Designing a minibinder against a Clostridium 2'-5' RNA ligase family protein

The target was a 2'-5' RNA ligase family protein from Clostridium, possibly a single domain of it.

Target sequence: MYAVDLFLDEKSSEYIKSIWRELSKNKIGSGLDNVKLLEPHITLAIYDEINNLDDFINRLRDFSKGLKSMKSRFDILGSFPTTGTCLISPMITEEILSMHRDFYKVMKDYDYSAREFYKPERWNPHCSLASGLSLEELKKVLDYALNVFVPFEGAFYGIGLYDLKTDKLGKVIKSKRLF

Starting minibinder: MSEAEKQRIKAEFEAYAERFNEIQRANRPPTPDEFAFQQEMFEFKEENFETLFEFFGDNLLIFFLF

In silico complex, binder last:
């Protein structure tokens, strides 16, 4: 399984990481601060399989060369109840939506394994504060976040590709940044 | 807790994870039964976090992130 991620500017990333640490300090959340080398991000796409990884990486490299810094305000706290996710969301601009559509045009040959909820017209861009929570734990995280979250102006500064290696049962056994 | 019970918890979580992945790959909103299954899985993970983290480490946390 592969994830394509947008990264935030350094100041925004450090603020989000501070929230991850405070959640763990308060014995709530999902421990994202403990995951080695995990950076705050917004996922553009998830692919269950990539049949020509070298070609994909070449297309991604070329796409990234044309990628401009995109500013946005992060002023929405929310949740995906179906995945037990607490999130912050950027203000959705035409620039962000246009970039997202252009990414899928470049990668159209890989749509055969692309997960639907990240595709154009179905995408809810978000940065996770916690995930995989029961309803009771999700309520605790939302309550905490509502008391401490300060809206901020941020920018997207990079794109990465992660190989989330899975076993026969779909369990993640290793994560590796490829790009 | 016994080693036999730890191994049962691990195997039960692996079964939850397999079904969870099937639900995610369906490319549609979960049905009410699938949503209830996912809530059961999240509760099981929370109740057994220490044991599951011993087996899976950071990959337990990464599994739910994507």
């Amino acid at each position: 399984m592969y994830a394509v991620d947008l990264f935030l500017d350094e100041k925004s990333s450090e603020y989000i990481k501070s929230i991850w640490r405070e959640l763990s300090k308060n014995k709530i959340g999902s421990g994202l601060d403990n995951v080695k080398l995990l950076e705050p991000h917004i996922t553009l796409a998830i692919y269950d399989e990539i049949n020509n990884l070298d070609d994909f990486i070449n297309r991604l490299r070329d796409f990234s060369k044309g990628l401009k810094s995109m500013k946005s305000r992060f002023d929405i706290l929310g949740s995906f109840p179906t995945t037990g996710t607490c999130l912050i969301s950027p203000m959705i601009t035409e620039e962000i939506l246009s970039m997202h559509r252009d990414f899928y045009k470049v990668m159209k040959d890989y749509d055969y394994s692309a997960r639907e909820f990240y595709k154009p017209e179905r995408w809810n861009p978000h940065c996770s504060l916690a995930s995989g929570l029961s309803l009771e734990e999700l309520k605790k995280v939302l309550d905490y976040a509502l008391n401490v979250f300060v809206p901020f102006e941020g920018a997207f500064y990079g794109i990465g590709l992660y190989d989330l290696k899975t076993d026969k049962l779909g369990k993640v056994i290793k994560s590796k940044r490829l790009f | 807790m016994s080693e036999a019970e730890k191994q049962r918890i691990k195997a039960e979580f692996e079964a939850y994870a397999e079904r969870f992945n099937e639900i995610q790959r369906a490319n549609r909103p979960p049905t009410p039964d699938e949503f209830a299954f996912q809530q059961e899985m999240f509760e099981f993970k929370e109740e057994n976090f220490e044991t599951l983290f011993e087996f899976f480490g950071d990959n337990l946390l990464i599994f739910f992130l994507f």

All structures and binding outcomes below were computed, and none was measured experimentally.

Round 1. Per the model, binding after E46A/N59A moved neither up nor down relative to the starting design, so the substitutions were not kept. E46, on the binder's second helix, had hydrogen bonded to the side chain and backbone of target S134, while sitting close to the like charge of target E137. Alanine only grazed E137. On the third helix, N59 had touched target V172 and hydrogen bonded to the I173 backbone, whereas A59 simply rested against I173. Binder F63 and F64 picked up contacts with target K171 and S131. Those gains and the relief of charge repulsion may have offset the lost hydrogen bonds.

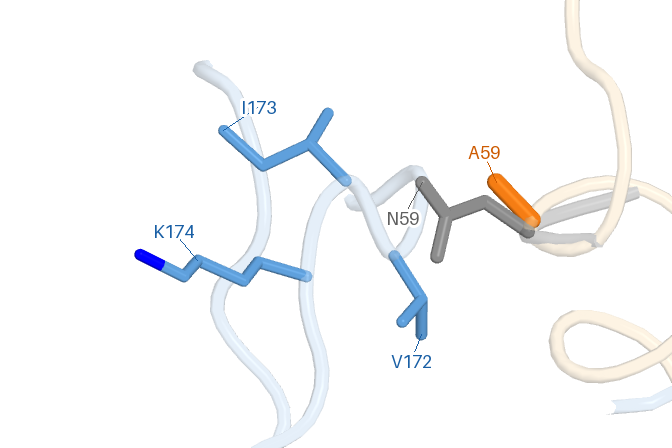
N59A beside target V172, I173 and K174, with the old side chain in gray, the new one in orange and target residues in blue. Throughout, dashed lines are the polar contacts of just the one model drawn; only those that persist from model to model count as bonds in the text.

Round 2. With R25K/L65Y introduced, the prediction was much looser binding, and the binder could no longer be placed reliably. R25, on the first helix, had only brushed target D48 and G170, while L65, on the third, had nestled against target L32, L38 and H41. A larger, hydroxyl-bearing ring could fit badly in that mostly nonpolar site, though the two changes were not tested separately.

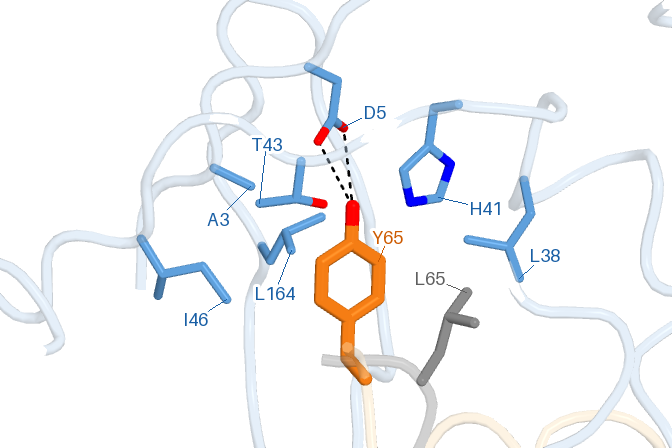
L65Y with target L38, H41, T43, I46 and L164.

Round 3. The predicted affinity for I62V showed a large decline from the best design so far, with no dependable bound structure. I62, on the binder's third helix, had lain against target V35 and L164. Valine is just one methylene smaller, so the result suggested that this hydrophobic patch needed isoleucine's full reach.

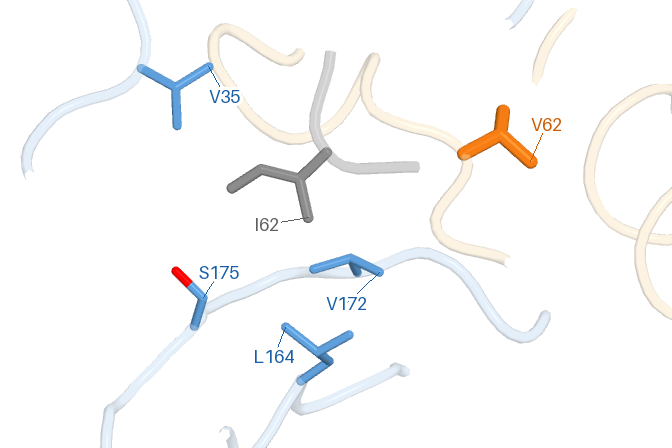
I62V, overlaid on the earlier design's pose, with target V35, L164, V172 and S175.

Round 4. Under the N27R/K45S variant, interaction with the target was predicted to be strongly disfavoured, and the binding mode became uncertain. Binder loop residue N27 had touched target E116 and hydrogen bonded to its backbone. K45, on the second helix, had reached the backbone of target G132. Serine was probably too short to keep that bond, and arginine brought bulk and positive charge near target R115. Either could have been responsible.

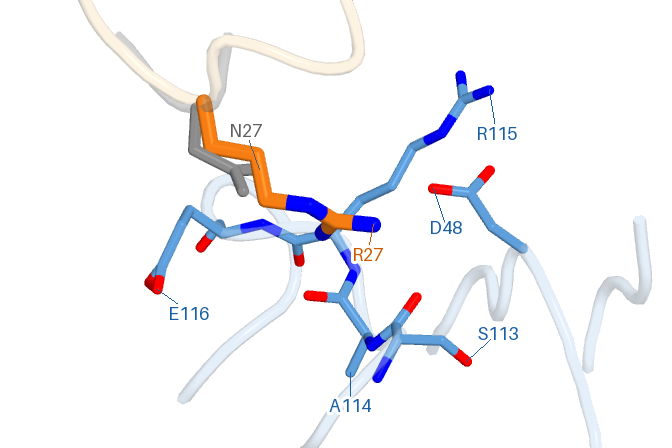
N27R, overlaid on the earlier design's pose, with target D48, A114, R115 and E116.

Round 5. After F56D, modelled binding moved sharply downward, leaving no trustworthy pose. F56, at the end of the binder's second helix, had leaned on target K171. Aspartate might seem a natural partner for lysine, but an aromatic ring can cover lysine's long hydrocarbon stem. That cover appeared to matter more than an opposite charge, and nearby target D167 may also have repelled the acid.

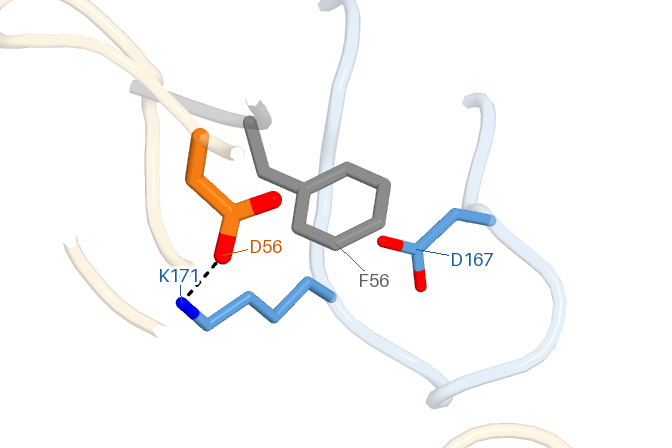
F56D with target D167 and K171.

Round 6. Introducing F35L/D58P gave far looser predicted binding and no well-defined complex. F35, on the binder's second helix, had rested on target T82. D58, on the third, had touched target V35 and hydrogen bonded to the K36 backbone. Proline could not supply that side-chain bond and can distort a helix, making it a plausible but unproven culprit.

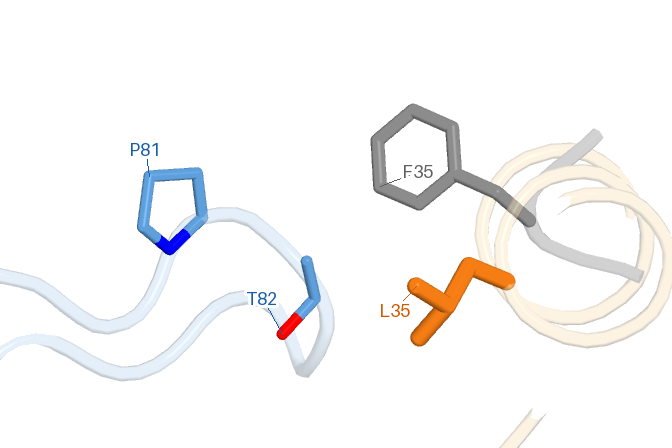
F35L with target P81 and T82.

Round 7. For D58N/N59D, computed affinity fell far below the best design so far, and the binder's position was unresolved. The swap moved a negative charge one step along the third helix. Binder D58 had bonded to the backbone of target K36, and N59 to that of target I173. Aspartate cannot donate a hydrogen bond as asparagine can, and position 58 lost its charge near a lysine, so the swap may have mismatched both sites.

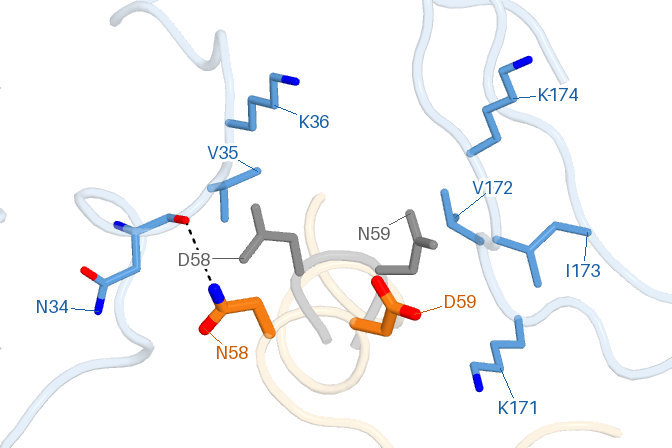
D58N/N59D with target V35, K36, V172 and I173.

Round 8. With F42I/E46L, the interaction was predicted to be heavily disfavoured, and no credible pose emerged. F42, in the middle of the binder's second helix, had spread across target T83, G132, L133 and S134. A branched isoleucine would struggle to cover the same surface. Leucine also removed binder E46's hydrogen bonds to S134, but round 1 had tolerated their loss, which pointed tentatively to F42I.

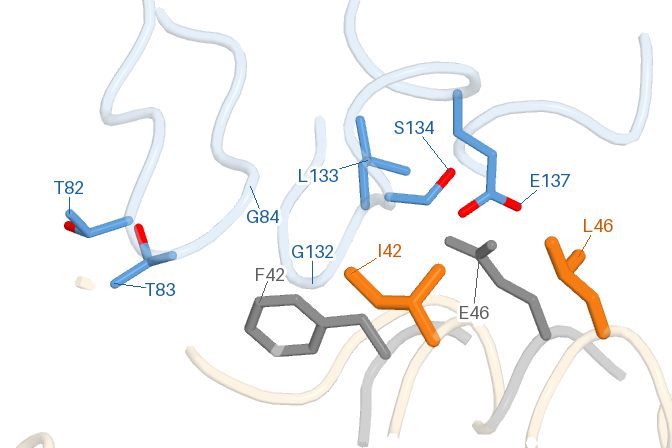
F42I/E46L with target T83, G132, L133, S134 and E137.

Round 9. Per the model, N21Q/E46H left binding about level with the best design so far, and the pair was not carried forward. N21, on the binder's first helix, had hydrogen bonded to the backbone of target L169 and G170; the longer glutamine bonded to target R115 instead. H46 gave up target S134 and hydrogen bonded to E137, replacing a repulsive pairing. Elsewhere, binder F64 gained contact with target S131, while D58 lost its bond to target K36 and F66 lost touch with target I46. The trades apparently cancelled.

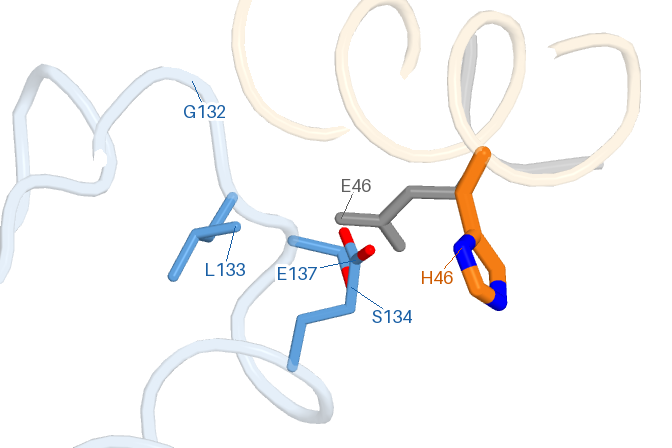
E46H with target G132, L133, S134 and E137.

Round 10. When F42N/D58Y went in, the model predicted much looser binding and could not settle on a pose. Asparagine put a small polar group where the binder's ring had covered target T83 and G132 to S134. Tyrosine put a bulky ring where D58 had bonded to the target K36 backbone. The result fitted a need for phenylalanine at 42 without isolating it.

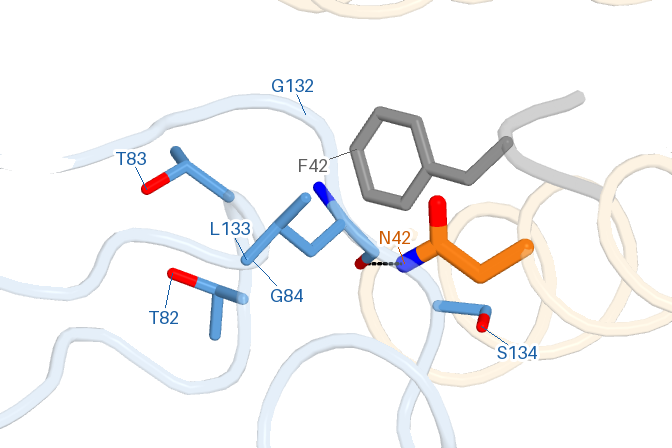
F42N with target T83, G132, L133 and S134.

Round 11. Predicted affinity for N21V improved on the starting design, and this variant became the best design so far. Valine kept the binder's contact with target G170 but gave up the hydrogen bonds to the L169 and G170 backbone. Polar groups must shed water to make such bonds, so a compact nonpolar side chain may have been the cheaper way to meet this loop. No new contact explained the gain.

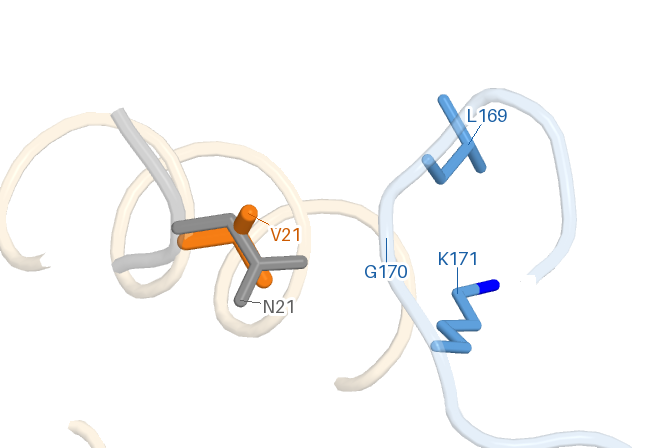
N21V with target L169, G170 and K171.

Round 12. Under P30S, added to the N21V design, the modelled interaction was strongly disfavoured and the docking became unreliable. P30, in the loop between the binder's first two helices, had sat against target T82. Serine offered less nonpolar surface and more backbone freedom, so the proline probably served both as a contact and as a brace.

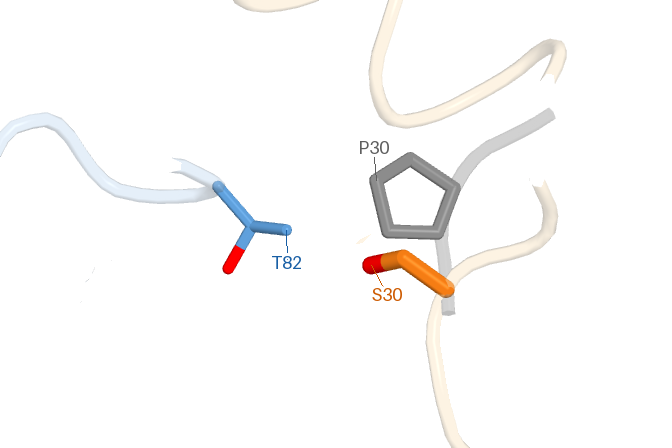
P30S with target T82.

Round 13. After N27G/D58E, computed binding moved upward relative to the best design so far, and both substitutions were kept. In the N21V design, binder N27 had merely touched target E116; G27 instead hydrogen bonded through its backbone to target R122. E58 preserved the bond to the target K36 backbone and restored a V35 contact that D58 had by then lost. Binder R25 and F63 also gained contacts with target D48 and V172. Glycine's flexibility and glutamate's reach could each have helped.

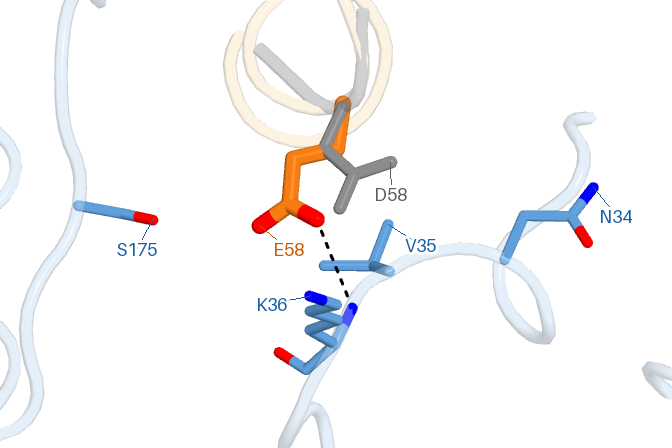
D58E with target N34, V35, K36 and S175.

Round 14. Putting in E46Y/E58Y led to far looser predicted binding. The binder's tyrosines still touched the target, Y46 at E137 and Y58 at V35, but the hydrogen bonds to target S134 and K36 were gone. Binder E14 and A17 also lost contact with target K171, although Q39 gained a bond to the target P81 backbone. Since other variants had tolerated losing those S134 and K36 bonds, the bulk of the rings may have contributed.

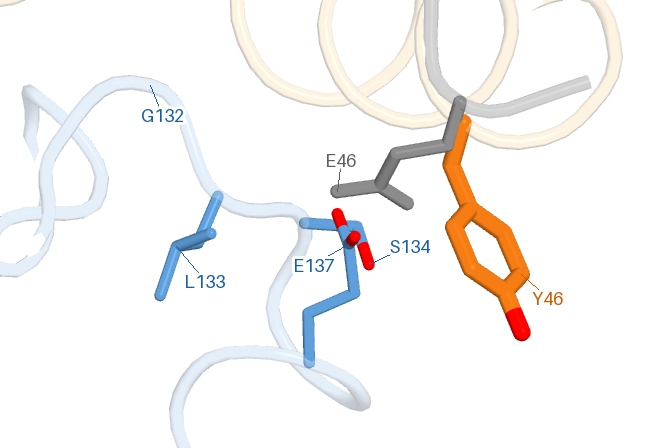
E46Y with target G132, L133, S134 and E137.

Round 15. Modelled affinity for Q38Y/L65I dropped far below the best design so far. On the binder's second helix, Y38 touched target T82 but lacked glutamine's hydrogen bond to its backbone. I65 retained target L32 and L38 but no longer reached H41, perhaps because isoleucine branches closer to the backbone. Binder P29 gained contact with target F117, while G27 lost its bond to target R122. The drop could not be assigned to either substitution alone.

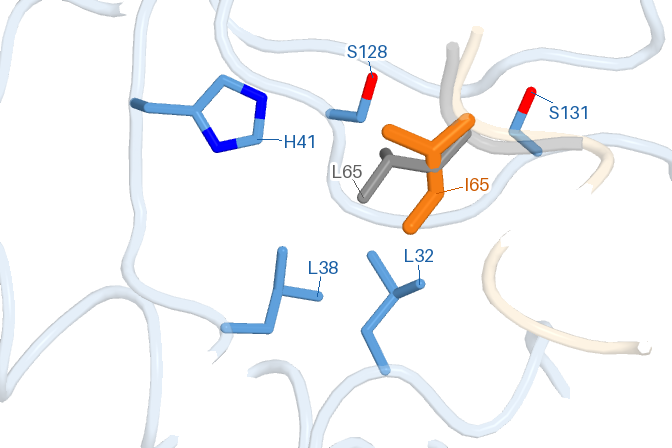
L65I with target L32, L38, H41 and S131.

Round 16. With F35Q/N59A, interaction was predicted to be favoured, and the variant became the best design so far. Binder Q35 stayed against target T82, where a polar side chain may have suited the threonine at least as well as a ring. A59 kept contact with target I173 but gave up V172 and the backbone hydrogen bond, and binder E58 now also lay against target K36. Alanine may have steadied the third helix, but N59A had been part of a neutral pair in round 1, so the credit remained shared.

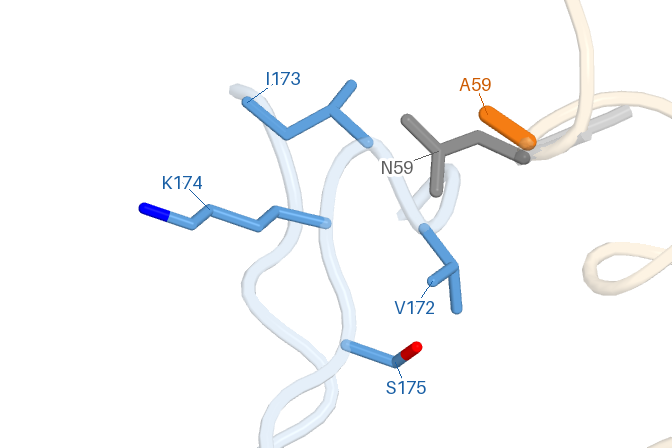
N59A with target V172, I173, K174 and S175.

Round 17. Per the model, E46K/L65G sent binding steeply downward, with no convincing placement of the binder. Lysine replaced the glutamate bonded to target S134, though its charge could in principle have complemented target E137. Glycine removed the whole side chain that had met target L32, L38 and H41, and is poor at holding a helix. That made L65G the likelier cause.

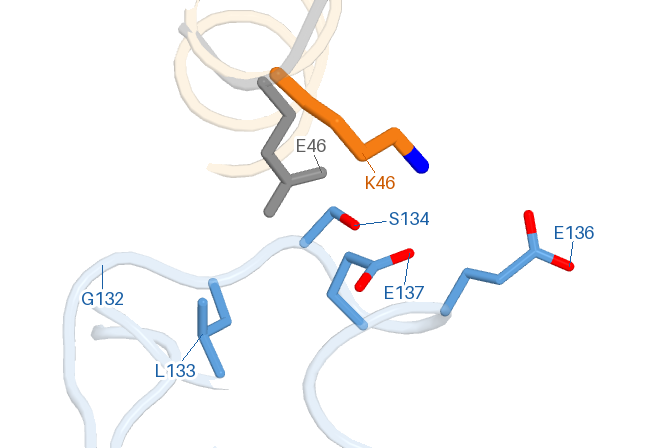
E46K, overlaid on the earlier design's pose, with target S134, E136 and E137.

Round 18. Introducing I62V/L65W produced much looser predicted binding and an undetermined pose. Binder I62 had been touching target V35, and L65 still met target L32, L38 and H41. Tryptophan may have been too large for that site, but I62V alone had caused a similar collapse in round 3, so little could be concluded about it.

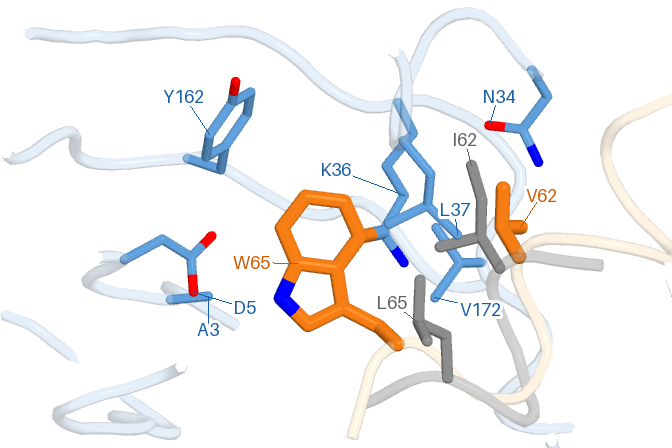
I62V/L65W with target A3, D5, K36, L37 and V172.

The overall best design came from round 16 and carried N21V/N27G/F35Q/D58E/N59A. It was predicted to bind far better than the start, with a confidently modelled interface.

Final sequence: MSEAEKQRIKAEFEAYAERFVEIQRAGRPPTPDEQAFQQEMFEFKEENFETLFEFFGEALLIFFLF

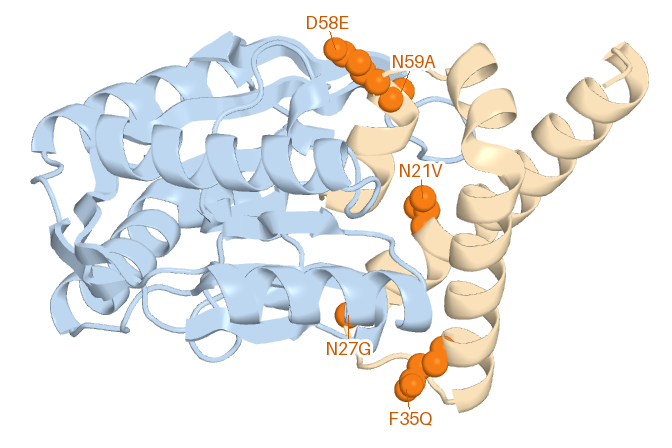
The final complex, with the target in pale blue, the binder in pale orange and side chains that differ from the start as orange spheres.

The predictions favoured a binder whose third helix laid nonpolar side chains on the target: L61 and I62 against V35, L65 against L32, L38 and H41, and the terminal F66 against A3, H41, I46 and L164. Single substitutions gave the clearest evidence, supporting a full-length isoleucine at binder position 62, an aromatic ring at 56 against target K171, proline at 30 against target T82, and a compact valine at 21 against target G170. Paired substitutions suggested, less firmly, keeping binder L65, F42 over target T83 and G132 to S134, and Q38 and K45 for their bonds to the target's T82 and G132 backbone.

Around that core, the predictions favoured glycine at binder position 27 together with glutamate at 58, near target K36, and glutamine at 35 together with alanine at 59. Position 46 accepted alanine or histidine in neutral pairs, but no variant changing it came out ahead. The changes to avoid were shrinking I62, making F56 acidic, replacing P30 with serine and, more tentatively, reshaping F42 or L65 or putting proline or tyrosine at 58.